The target was a DUF4286 domain-containing protein from Cytophagales.

Target sequence: MVVYNVTMNVDSGIEKDWFQWMKDIHIKNVIETGYFVDCKVFQLISDEPQGTTYAFQYFADAYEDVLKYQEEHGARLQMEVVSRYGDKVMSFRTMLEQVHQHIG

Starting antibody Fv, with each chain numbered sequentially: VH: QVQLVQSGAEVKKPGASVKVSCKASGYTFTGYFIHWVRQAPGQGLEWMGYIIPENGSTKYNEKFKGKATMTSDTSASTAYMELSSLRSDDTAVYYCARYDLFTPSMDYWGQGTTVTVSS VL: DIVMTQSPSTLSASVGDRVTITCKASQSVFFILAWYQQKPGKAPKLLISDANTLHSGVPSRFSGSGSGTEFTLTISSLQPDDFATYFCQQSVHLKSTFGQGTKLEIK

The predicted pose of the binder on its target:
Amino acid sequence: MVVYNVTMNVDSGIEKDWFQWMKDIHIKNVIETGYFVDCKVFQLISDEPQGTTYAFQYFADAYEDVLKYQEEHGARLQMEVVSRYGDKVMSFRTMLEQVHQHIG
Amino acid sequence: QVQLVQSGAEVKKPGASVKVSCKASGYTFTGYFIHWVRQAPGQGLEWMGYIIPENGSTKYNEKFKGKATMTSDTSASTAYMELSSLRSDDTAVYYCARYDLFTPSMDYWGQGTTVTVSS
Amino acid sequence: DIVMTQSPSTLSASVGDRVTITCKASQSVFFILAWYQQKPGKAPKLLISDANTLHSGVPSRFSGSGSGTEFTLTISSLQPDDFATYFCQQSVHLKSTFGQGTKLEIK
């Protein structure tokens, strides 16, 4: 199990519109590529925010799926965000491999 | 195999215009941004802006608004930058570079085009 | 605009030395930091992306570290081919700014 983690920092003035659009449109477009089985969205808890930071964690079966997603859809889907929100949203990506799961 | 080949050096008089070309090969042209960077003699690198070849959208560094115009021709896999109303302080090397959104960086650069503005 | 400040501006070193170049951002750029090498008369060449990821074909003696506002480029054992000018670059919100450059000279 691999997590394709997209961290986004969003300007407070557009946050409500951006998050609704992410939920209604963008996340669905990413999932519809067929390379991810799930997406979990987390907000960073911080006392000194410069904007608001979110983590969009897309779950894939294997690292190869993320590589294929990047090659086939990555630029287009990142462009979807940039074309709409420009410099009001910044993002960066990290790759996480699941090394343990403990069920309580 | 990714390559960006720029047009040759230009010598211009003040008040003229110049159009620099940047021909891309070895990748899907519409899948990446093209950024433009200038370097005046003995100076560092200065970001000028970008074009999105897929839809023609541009963003300019405020310093170069009204000076630079960026366009592209997707059928020729070529980006262009036109500089207008040239002055002597526009003398520089102008680079195009492919920008990778996933590893945010200019991963392939053109060889540069020297524009010299002299009377 | 995010200001990138490199130090030192000029560095003199000998072959075999370990050298470190520092880049400071005026506000957080997270990991969105690249390093470039430029030789006289040549285009810049990408060395490092995402603060610490070596670009394909770059020798392993180059490494990058840092996040947020402070970053370093390290050359572990300086070679003759490494005498050049080095630039850091951020592109948060697709607005790029470069550091002023660090000229690495042979002693």

All structures and binding changes described here were computed, not measured.

## Design 1: heavy F33->L

Heavy F33, in CDR-H1, rested against target M79. Replacing it with leucine was predicted to stabilize the complex greatly, and this design became the reference, the best so far and the basis for subsequent replacements.

Leucine kept the contact. Heavy Y32 now met target A75, heavy E54 reached target M79, and heavy N55 hydrogen-bonded to the target S83 backbone, although light H93 lost its packing against target V89. The smaller side chain may have let the heavy loops settle against the helix.

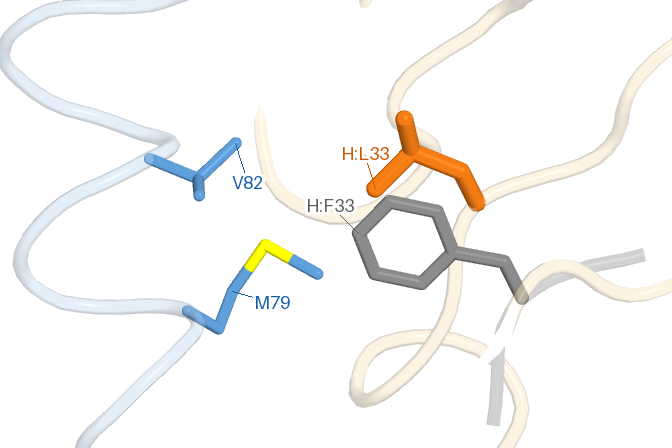
Heavy F33->L near target M79 and V82, with the old side chain gray, the new one orange and target residues blue. Here and below, any dashes link polar atoms that lie close in one sampled model; the text counts only contacts that most of the models share.

## Design 2: heavy L33->Y

Tyrosine replaced the same leucine beside target M79. A large predicted loss followed, with no reliable binding arrangement. The ring was probably too bulky here.

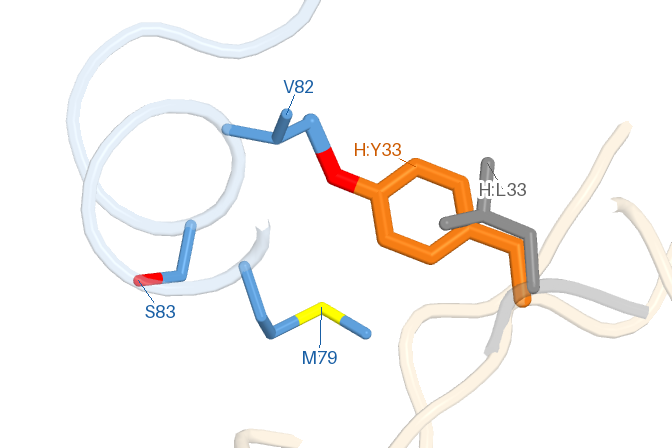
Heavy L33->Y with target M79, V82 and S83.

## Design 3: heavy E54->L

In CDR-H2, heavy E54 also leaned on target M79. Switching to leucine left predicted binding about the same, and glutamate stayed. Leucine made the same contact, suggesting that charge mattered little.

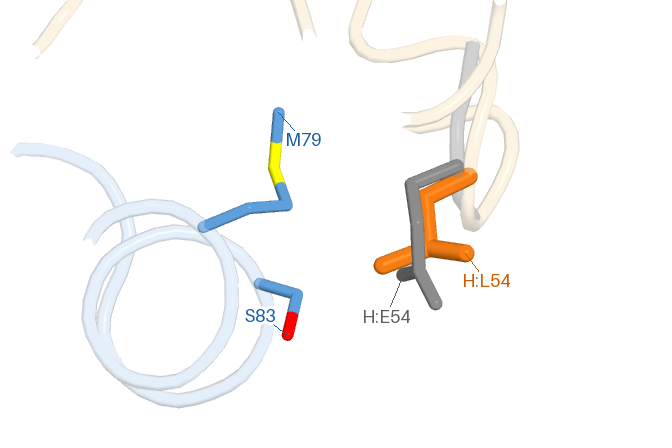
Heavy E54->L beside target M79 and S83.

## Design 4: heavy N55->D

Heavy N55, hydrogen-bonded to the target S83 backbone, became aspartate. This was predicted to destabilize the complex. Although heavy I52 gained contact with target V82, the hydrogen bond disappeared, plausibly because aspartate lacks asparagine's amide donor.

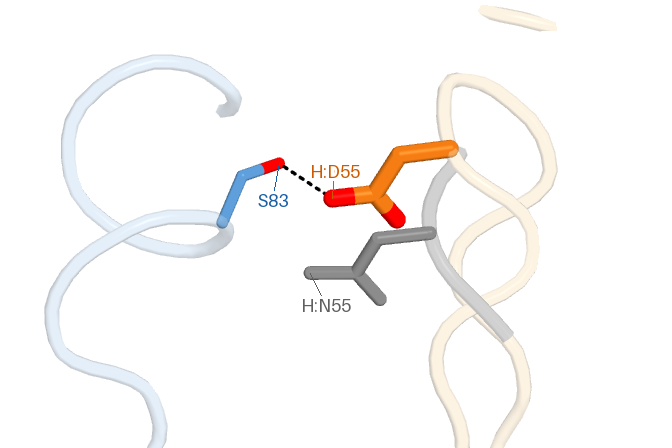
Heavy N55->D next to target S83.

## Design 5: light I32->E

Glutamate replaced light I32, which sat in CDR-L1 against target M90 and F92. The predicted loss was large, and the antibody could not be placed with confidence. Burying a charge against this hydrophobic strand surface was probably costly.

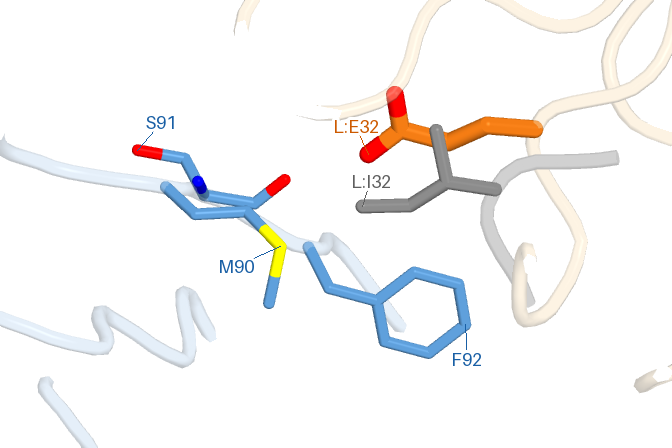
Light I32->E with target M90, S91 and F92.

## Design 6: heavy L101->K

In CDR-H3, heavy L101 nestled among target Q78, M79 and V82. Lysine here was predicted to destabilize the complex severely. No dependable structure emerged, but this largely nonpolar patch likely offered little to offset a buried charge.

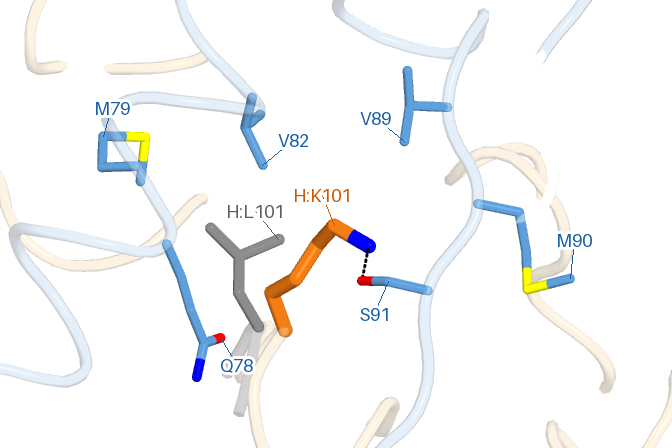
Heavy L101->K among target Q78, M79, V82 and M90.

## Design 7: heavy F102->D

Heavy F102, also in CDR-H3, touched target Y4, Q70, Q78, R93 and M95, and its backbone hydrogen-bonded to target Q78. Aspartate brought no clear predicted change, so the reference kept phenylalanine.

The carboxylate formed hydrogen bonds with target Y4 and Q70 and a salt bridge with target R93. These polar partners apparently compensated for the lost packing.

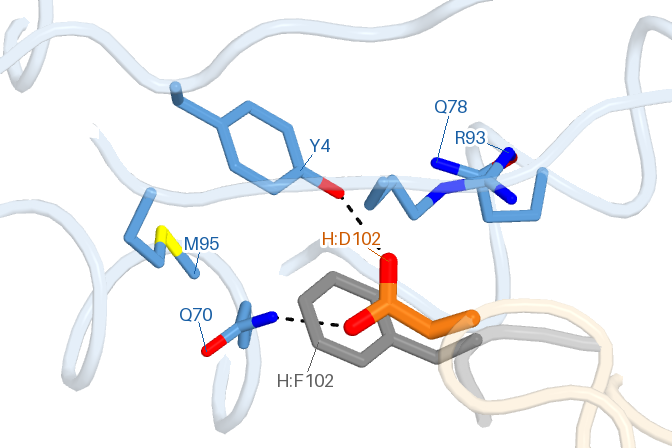
Heavy F102->D with target Y4, Q70, Q78, R93 and M95.

## Design 8: heavy L33->R

Arginine took the place of heavy L33 against target M79. The result was a large predicted loss, with the binding geometry unresolved. Taken with phenylalanine and tyrosine, this suggested a site suited to a modestly sized, nonpolar side chain.

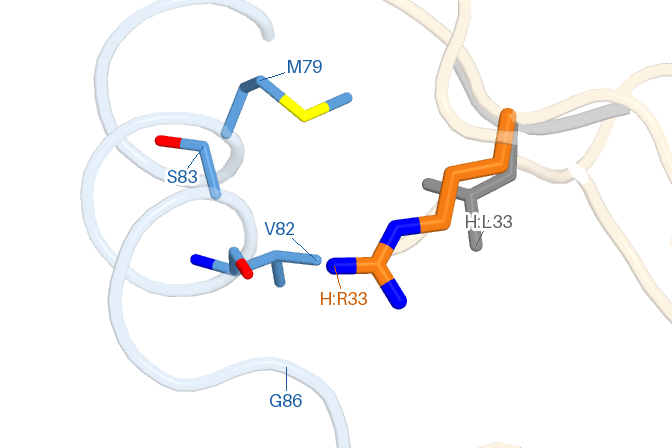
Heavy L33->R, overlaid on the reference's pose, with target M79, V82, S83 and G86.

## Design 9: light F31->N

Light F31, lying against target F92 from CDR-L1, became asparagine. The replacement was predicted to stabilize the complex and joined heavy L33 in the reference.

Asparagine kept that contact and added a hydrogen bond to the target R93 backbone, while heavy E54 gained contact with target S83. Satisfying an exposed backbone group may have been worth more than the ring.

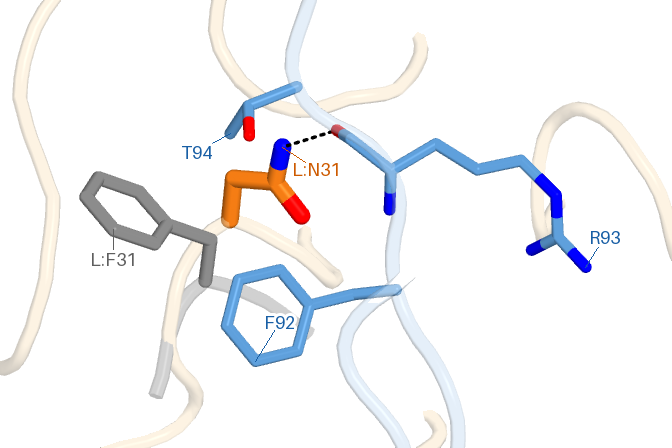
Light F31->N beside target F92, R93 and T94.

## Design 10: heavy F102->L

In the new reference, heavy F102 contacted target Y4, Y69, Q70, G74 and R93. Leucine was predicted to be roughly neutral and was not adopted. It lost both target tyrosines but reached target Q78, so the aromatic contacts seemed dispensable.

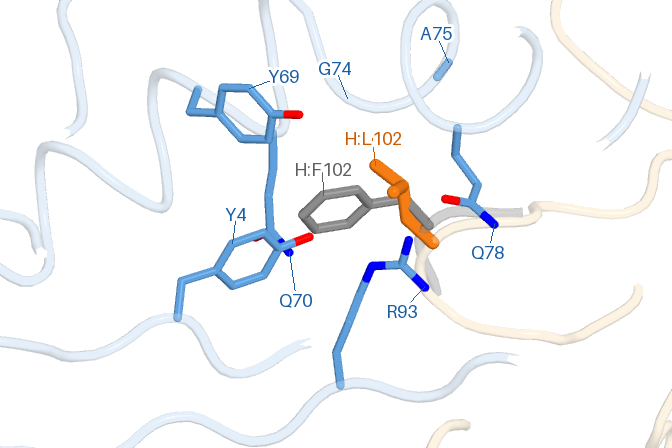
Heavy F102->L with target Y4, Y69, Q70, G74, Q78 and R93.

## Design 11: light L94->H

Light L94, in CDR-L3, only grazed target V82 and G86. Replacing it with histidine produced a predicted loss. Histidine packed more fully against target V82, so the contacts did not explain the result.

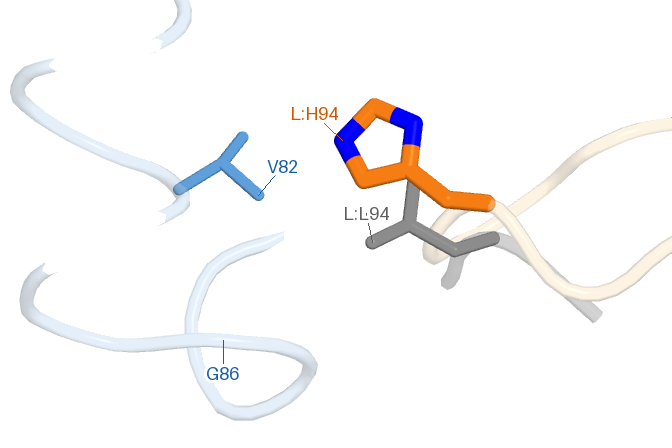
Light L94->H near target V82 and G86.

## Design 12: heavy G31->Y

Tyrosine replaced heavy G31, a CDR-H1 residue that scarcely reached target A75 and M79. This gave a predicted gain and was carried into the reference. The ring lay against target A75 and R76, probably covering helix surface that glycine had left open.

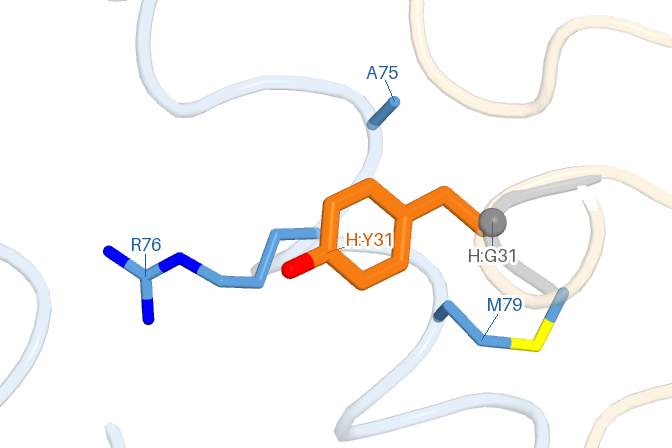
Heavy G31->Y with target A75, R76 and M79.

## Design 13: light F30->W

Light F30, in CDR-L1, covered target M90 and F92. Tryptophan was predicted to destabilize the complex. Both contacts remained, and the heavy L101 backbone even gained a hydrogen bond to target R93, leaving the loss without an evident cause.

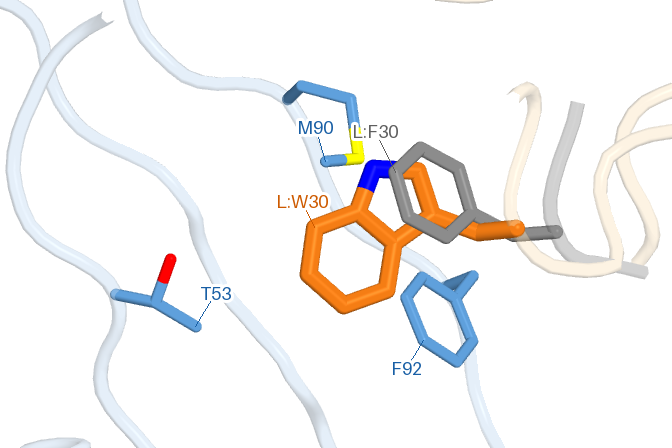
Light F30->W near target T53, M90 and F92.

## Design 14: heavy F102->L

With heavy Y31 now present, leucine again replaced heavy F102, which touched target Y4, Y69, Q70, G74, Q78 and R93. Predicted binding was essentially unchanged, and phenylalanine stayed. Leucine retained target Q70, G74 and R93, which apparently sufficed.

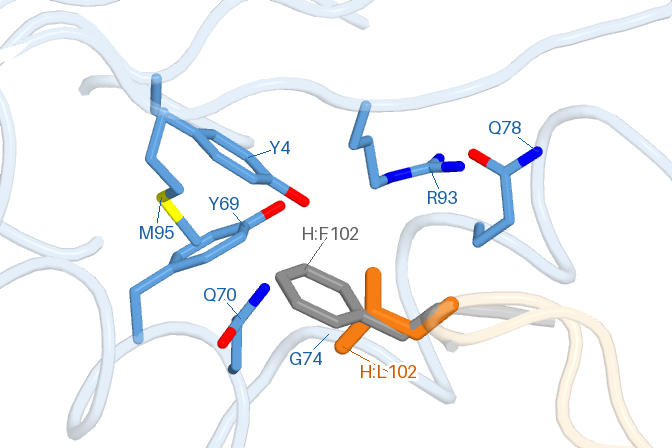
Heavy F102->L among target Y4, Y69, Q70, G74, Q78 and R93.

## Design 15: heavy Y31->M

Heavy Y31, resting on target A75 and R76, became methionine. A predicted loss left the reference as it was. Methionine touched the same residues, so contacts alone gave no explanation, though a flat ring may suit this surface better than a flexible chain.

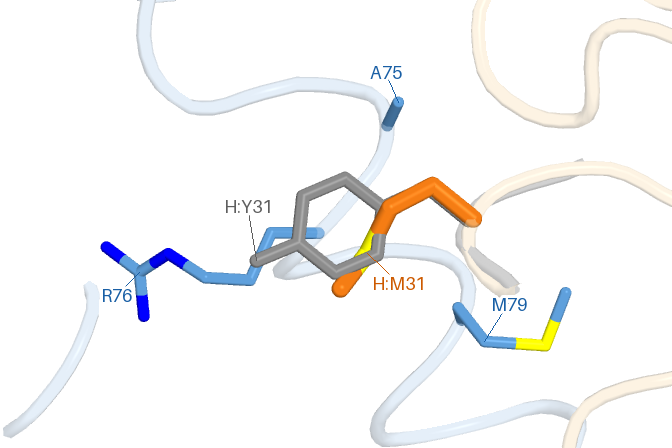
Heavy Y31->M with target A75, R76 and M79.

## What the predictions favored

Design 12 ranked highest, combining heavy F33->L, light F31->N and heavy G31->Y for a large predicted gain over the start and a confidently modelled interface.

Final sequence: VH: QVQLVQSGAEVKKPGASVKVSCKASGYTFTYYLIHWVRQAPGQGLEWMGYIIPENGSTKYNEKFKGKATMTSDTSASTAYMELSSLRSDDTAVYYCARYDLFTPSMDYWGQGTTVTVSS VL: DIVMTQSPSTLSASVGDRVTITCKASQSVFNILAWYQQKPGKAPKLLISDANTLHSGVPSRFSGSGSGTEFTLTISSLQPDDFATYFCQQSVHLKSTFGQGTKLEIK

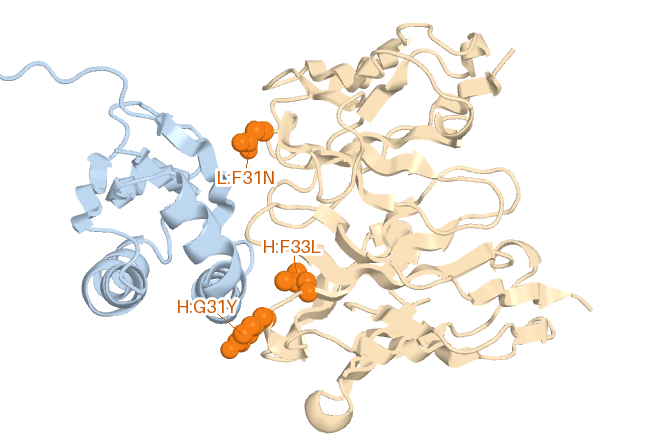
The final complex, with the target pale blue, the binder pale orange and side chains that differ from the start as orange spheres.

Along the target helix, the predictions favored leucines at heavy 33 and 101 near target M79, tyrosine at heavy 31 over target A75 and R76, and asparagine at heavy 55 for the target S83 backbone. On the strand, they favored hydrophobic light F30 and I32 around target M90 and F92, with light N31 bonding to the target R93 backbone. Heavy K59 formed a salt bridge with target D87 and light H93 bonded to its backbone, though neither was varied.

Heavy 54 tolerated leucine, and heavy 102 either leucine or aspartate. The predictions argued most strongly against charge at heavy 33, heavy 101 and light 32, and against aromatic bulk at heavy 33. They also disfavored heavy M31 and D55, and light W30 and H94.